# A Minibinder at the Surface of an Rrf2 Family Regulator

The target was an Rrf2 family transcriptional regulator from Spirochaetes bacterium RBG_16_67_19.

Target sequence: MQFSVSIEYAIHGMIYLARAAGEKAVLLADIAAAIKVPKEYMRKIFQMLTRSGLITGRRGAGGGYRLARPAGELTLRQVVEAVEGSLPLYGCLHMRRHCELSLSCPVQKAFDAARQKMAEALQGTTIADLTREIAENRREHSWLKVTA

Starting binder sequence: GKLLEILINILVPGVGLGGEPEYILKTSSSKVRRVVKKQLEKEAKRVSRKELEELLEFAEEAIEDIEAEGPDEENEAALKVYEAAVEVLKEILA

Every structure and binding outcome described here was computed rather than measured.

## Around target Glu40 and the arginines

The first mutant carried Leu11→Val, in the binder's first helix, where leucine rested against target Glu40. Compared with the starting design, which served as the reference, the predicted verdict on binding was neutral. Valine still reached Glu40, suggesting that this contact did not need leucine's full length. The mutation was not kept.

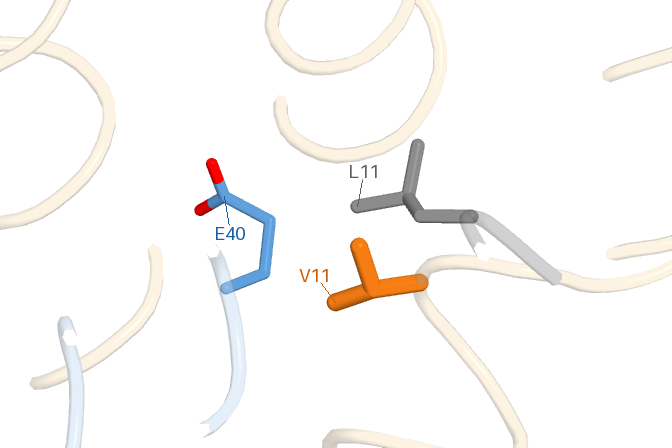
Leu11→Val beside target Glu40, with the old binder laid onto the new pose, the old side chain in gray, the new one in orange and the target in blue. These views use one predicted model apiece and draw its polar contacts as dashes; some don't hold up in repeat predictions, and the text doesn't count them.

Glu57→Lys reversed a charge in the binder's fourth helix, where glutamate formed a salt bridge with target Arg51. With this mutation applied, modelled binding stayed flat, and the reference stood. Lysine placed a positive charge close to Arg51, so the contacts did not explain the tolerance. Exposure to water may have weakened both the old attraction and the new repulsion.

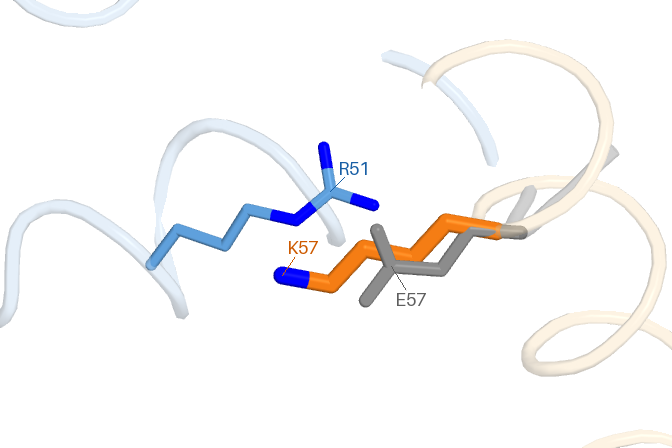
Glu57→Lys beside target Arg51.

Asp65→Glu lengthened an acidic binder side chain that paired with target Arg43 and Arg59. The mutation was computed to be binding-neutral and was not adopted. Glutamate retained only the bridge to Arg43, and binder Ala68 lost its contact with target Gly60. Neither lost contact appeared essential in this setting.

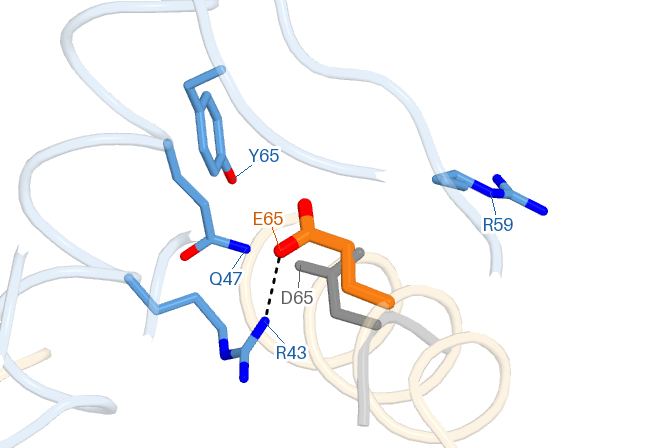
Asp65→Glu among target Arg43, Gln47, Arg59 and Tyr65.

Leu11→Ile replaced the binder leucine lying against target Glu40 with its isomer. The predicted verdict was neutral, and leucine stayed. Isoleucine preserved the contact, while binder Glu64 gained a salt bridge to target Arg59 and binder Ala68 parted from target Gly60. Taken with valine, this suggested that position 11 was indifferent to the branching of its aliphatic side chain.

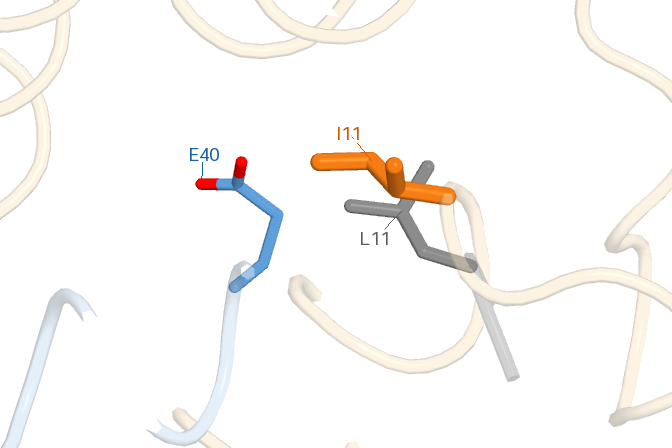
Leu11→Ile beside target Glu40.

## The basic patch at target Lys39 and Arg43

Glu69→Met removed the binder carboxylate that bridged target Lys39 and Arg43. With methionine in place, predicted binding fell sharply. The binder could no longer be placed reliably on the target, so no new contacts could be assigned. An uncharged side chain probably could not substitute for an acid between these positive groups.

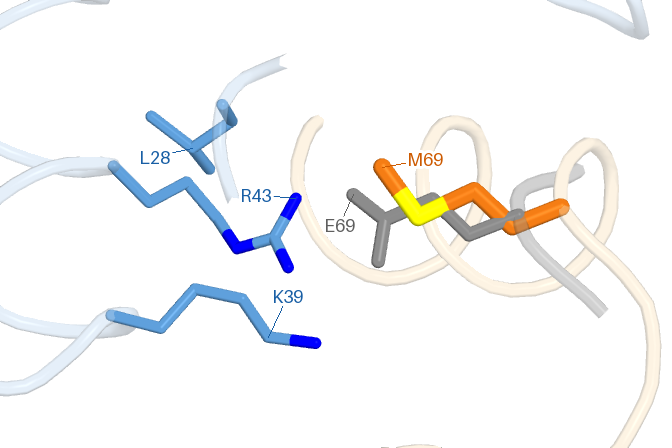
Glu69→Met with target Leu28, Lys39 and Arg43.

Glu69→Arg put a positive charge in place of the same partner of target Lys39 and Arg43. This was a large loss for computed binding, again without a trustworthy pose. Repulsion may have contributed, but the methionine result suggested that losing the acid was damaging enough. The reference retained Glu69.

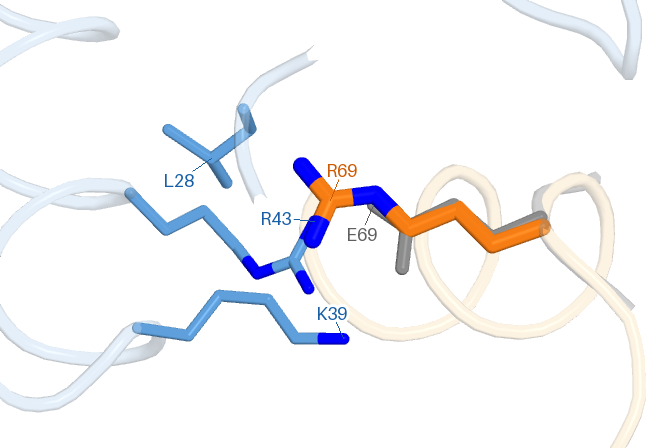
Glu69→Arg, laid onto the earlier design's pose, with target Leu28, Lys39 and Arg43.

## The helical face around target Gln47

Ala62→Thr enlarged a residue of the binder's fourth helix that only grazed target Arg43 and Gln47. The modelled verdict was unfavorable, and alanine was kept. The mutant's placement was uncertain. Threonine, which branches close to the backbone and suits helices less well than alanine, may have crowded the site or disturbed the helix.

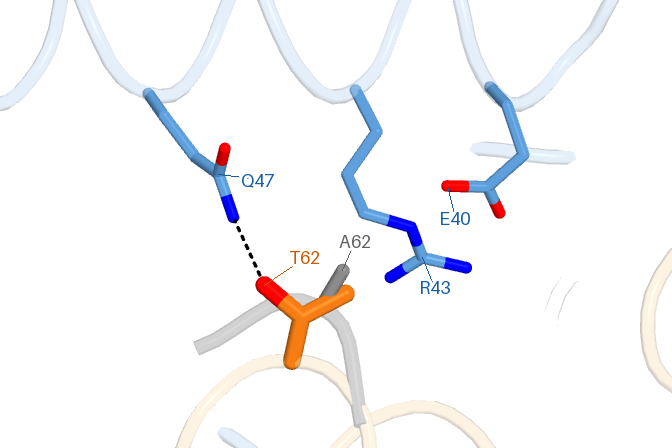
Ala62→Thr near target Glu40, Arg43 and Gln47.

Phe58→Leu exchanged a binder aromatic ring, which lay against target Lys44 and Gln47, for a smaller aliphatic group. With this mutation, predicted binding went up, and the mutant became the reference. Leucine nestled against target Gln47, Met48 and Arg51, with a backbone hydrogen bond to Gln47.

The first helix also gained contacts: binder Gly1 made a main-chain hydrogen bond with target Val83, binder Leu4 met target Ile45, and binder Leu7 met target Lys44. Meanwhile, binder Leu11 left target Glu40, and binder Glu61 and Asp65 lost their respective bridges to target Arg51 and Arg43. The smaller residue apparently let the binder settle differently, trading some ion pairs for better packing.

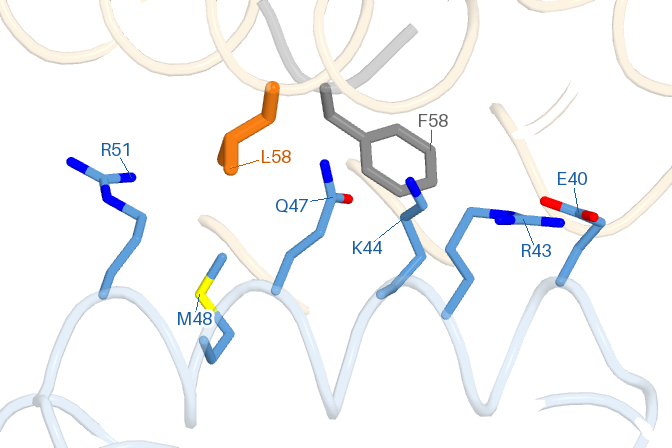
Phe58→Leu with target residues including Lys44, Gln47, Met48 and Arg51.

## Along target Lys39, Tyr41 and Arg43

Asn75→Arg altered the binder's fifth helix, where asparagine made a hydrogen bond to target Lys39. The mutation was a severe loss for predicted binding and was discarded. No dependable arrangement of the complex emerged. A long, positive side chain was probably a poor substitute for a compact amide able to accept a hydrogen bond from lysine.

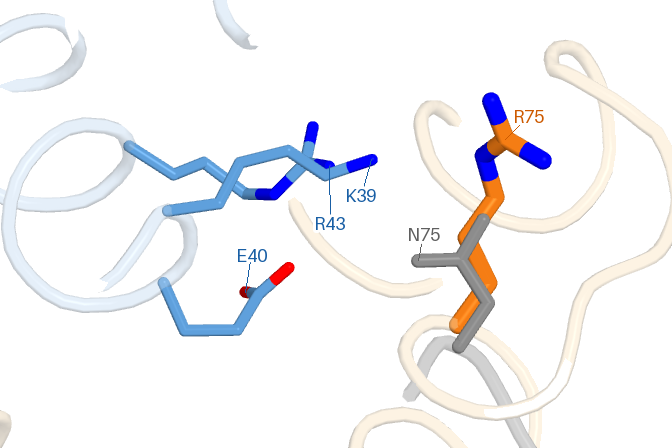
Asn75→Arg near target Lys39, Glu40 and Arg43.

Ile66→Lys introduced a charge where the binder's isoleucine leaned on target Arg43. The computed verdict was strongly unfavorable, leaving the reference unchanged. The binding geometry could not be established. Loss of hydrophobic packing was a plausible cause, perhaps compounded by repulsion from the arginine.

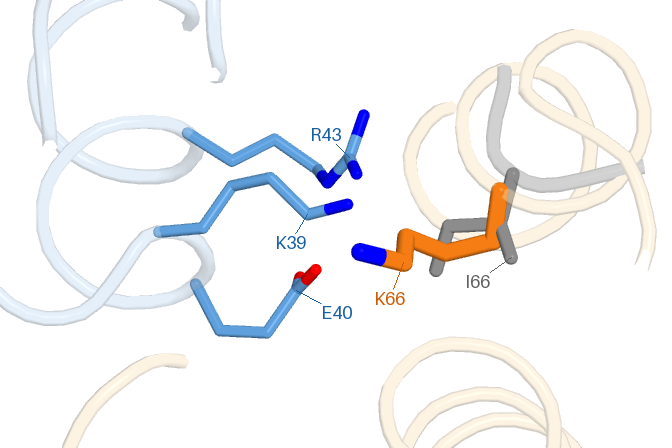
Ile66→Lys, laid onto the earlier design's pose, with target Lys39, Glu40 and Arg43.

Ile8→Phe placed a ring in the binder's first helix, where isoleucine touched target Tyr41. With phenylalanine there, modelled binding went down, so isoleucine remained. The ring still met Tyr41, and the contacts offered no clear explanation. Its greater bulk may simply have fitted less well.

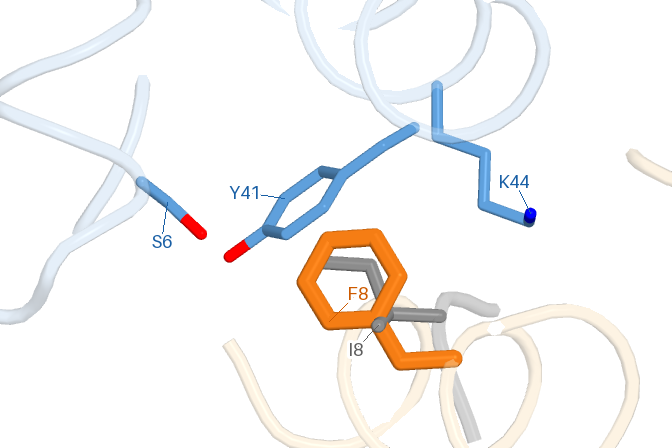
Ile8→Phe with target Ser6, Tyr41 and Lys44.

## The loop around target Gly60

Ala68→Trp added a large ring system to the binder's fourth helix, where alanine only brushed target Arg59, Gly60 and Ala61. This was a gain for predicted binding, and the mutation joined Leu58 in the reference. Tryptophan lay across target Arg59, Gly60 and Gly63 and made a hydrogen bond to the Gly60 backbone. Binder Glu61 gained a backbone hydrogen bond to target Arg59, while binder Asp65 lost its packing against that residue. Glycines leave the main chain accessible, which likely gave the flat indole both a surface to cover and a partner for its NH group.

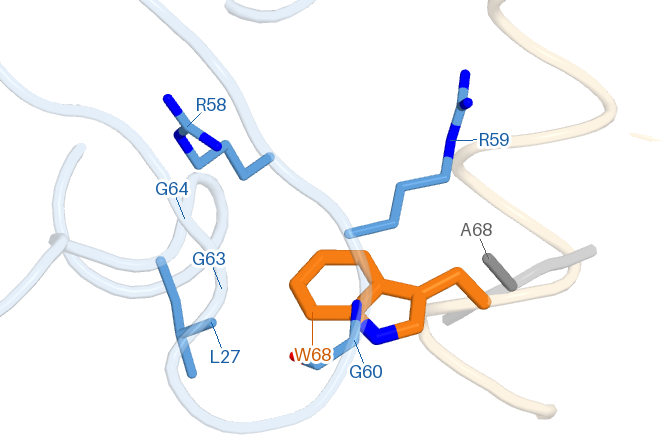
Ala68→Trp with target residues including Arg58, Arg59, Gly60 and Gly63.

## The charged surface from target Lys39 to Lys44

Tyr82→Asp replaced a tyrosine in the binder's fifth helix that hydrogen-bonded to target Glu40 and Lys44 and also rested against the lysine. With aspartate in place, computed binding rose, and the mutation was carried into the reference. Asp82 formed a salt bridge with Lys44, although it sat near the like-charged Glu40. Binder Ile8, Val12 and Val15 gained contacts with target Lys44, Glu40 and Tyr41, respectively, while binder Leu11 left Lys44. The ion pair and the repacking together probably outweighed the repulsion.

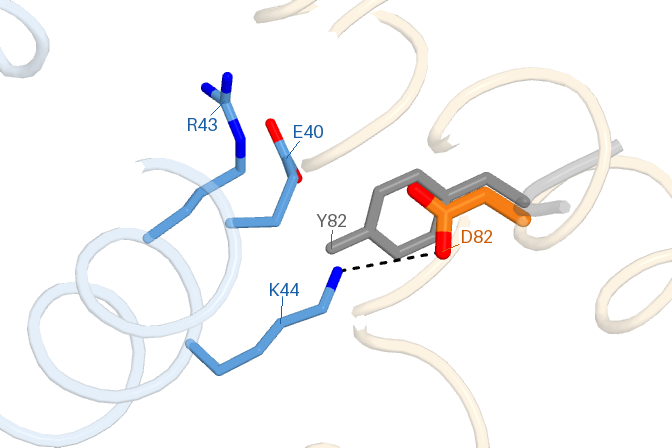
Tyr82→Asp with target Glu40, Arg43 and Lys44.

Asn75→His substituted an imidazole for the binder amide that hydrogen-bonded to target Lys39. It was a large loss for modelled binding and was not retained. Histidine bonded to target Arg43 instead. Together with the arginine mutant, this suggested that the site depended on asparagine's small size and its particular bond to Lys39.

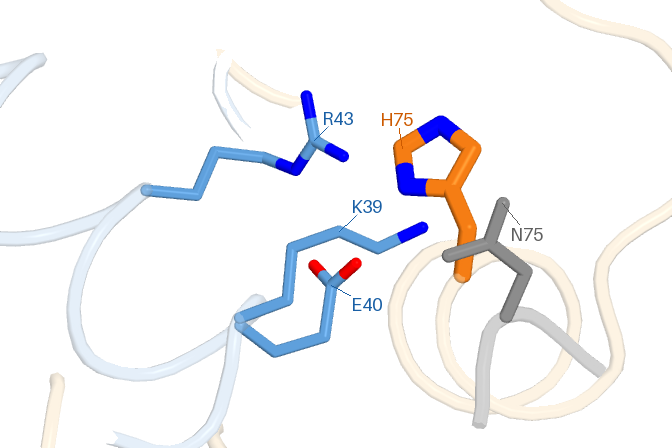
Asn75→His near target Lys39, Glu40 and Arg43.

Ile66→Asn put a polar group at a binder position that, in the current reference, only skimmed target Glu40 and Arg43. The predicted verdict was unfavorable, and isoleucine stayed. Asparagine made similarly faint contacts, but binder Glu61 lost its backbone hydrogen bond to target Arg59, and binder Trp68 lost touch with target Gly63. Since lysine had also fared poorly, a hydrophobic residue here may have helped position the fourth helix.

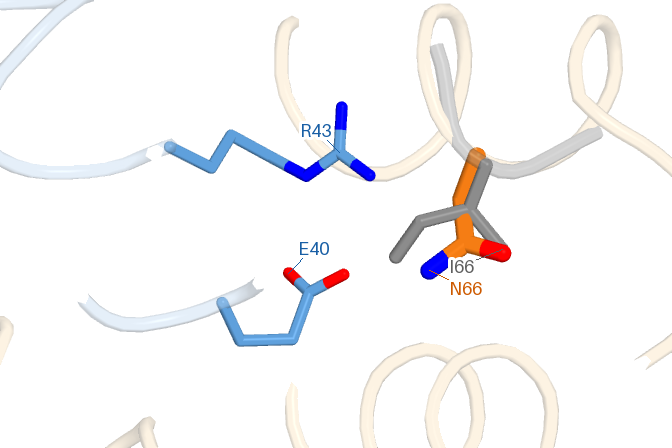
Ile66→Asn near target Glu40 and Arg43.

## The interface as a whole

The best design combined Phe58→Leu, Ala68→Trp and Tyr82→Asp. Its predicted binding was far better than that of the starting design, and its interface was modelled with confidence.

Final binder sequence: GKLLEILINILVPGVGLGGEPEYILKTSSSKVRRVVKKQLEKEAKRVSRKELEELLELAEEAIEDIEWEGPDEENEAALKVDEAAVEVLKEILA

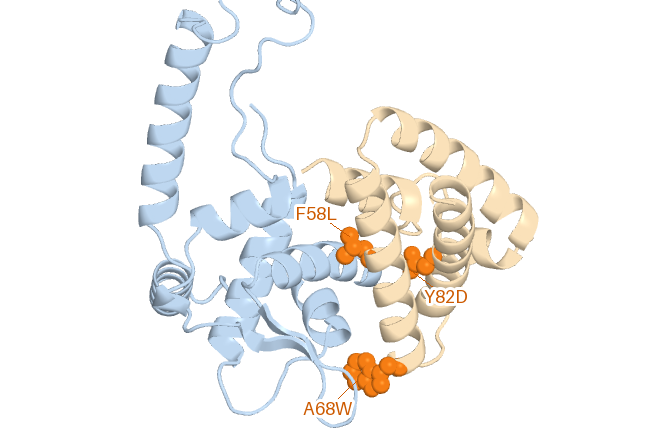
The whole final complex, with the target in pale blue, the binder in pale orange and the side chains that differ from the start as orange spheres.

The predictions favored a binder that met target Lys39 and Arg43 with an acid at position 69, supported by a compact amide at 75 bonded to Lys39. They preferred leucine to phenylalanine at 58, against target Gln47, Met48 and Arg51. They also favored tryptophan at 68 over the target's glycine-rich loop, and aspartate at 82 beside target Lys44. Aliphatic residues in and just after the binder's first helix covered target Tyr41, Lys44, Ile45 and Met48.

Binder positions 11, 57 and 65 tolerated the substitutions tried in the starting design. The changes to avoid, according to the predictions, were removing the acid at 69, placing arginine or histidine at 75, making 66 polar or positive, and enlarging Ala62 to threonine or Ile8 to phenylalanine.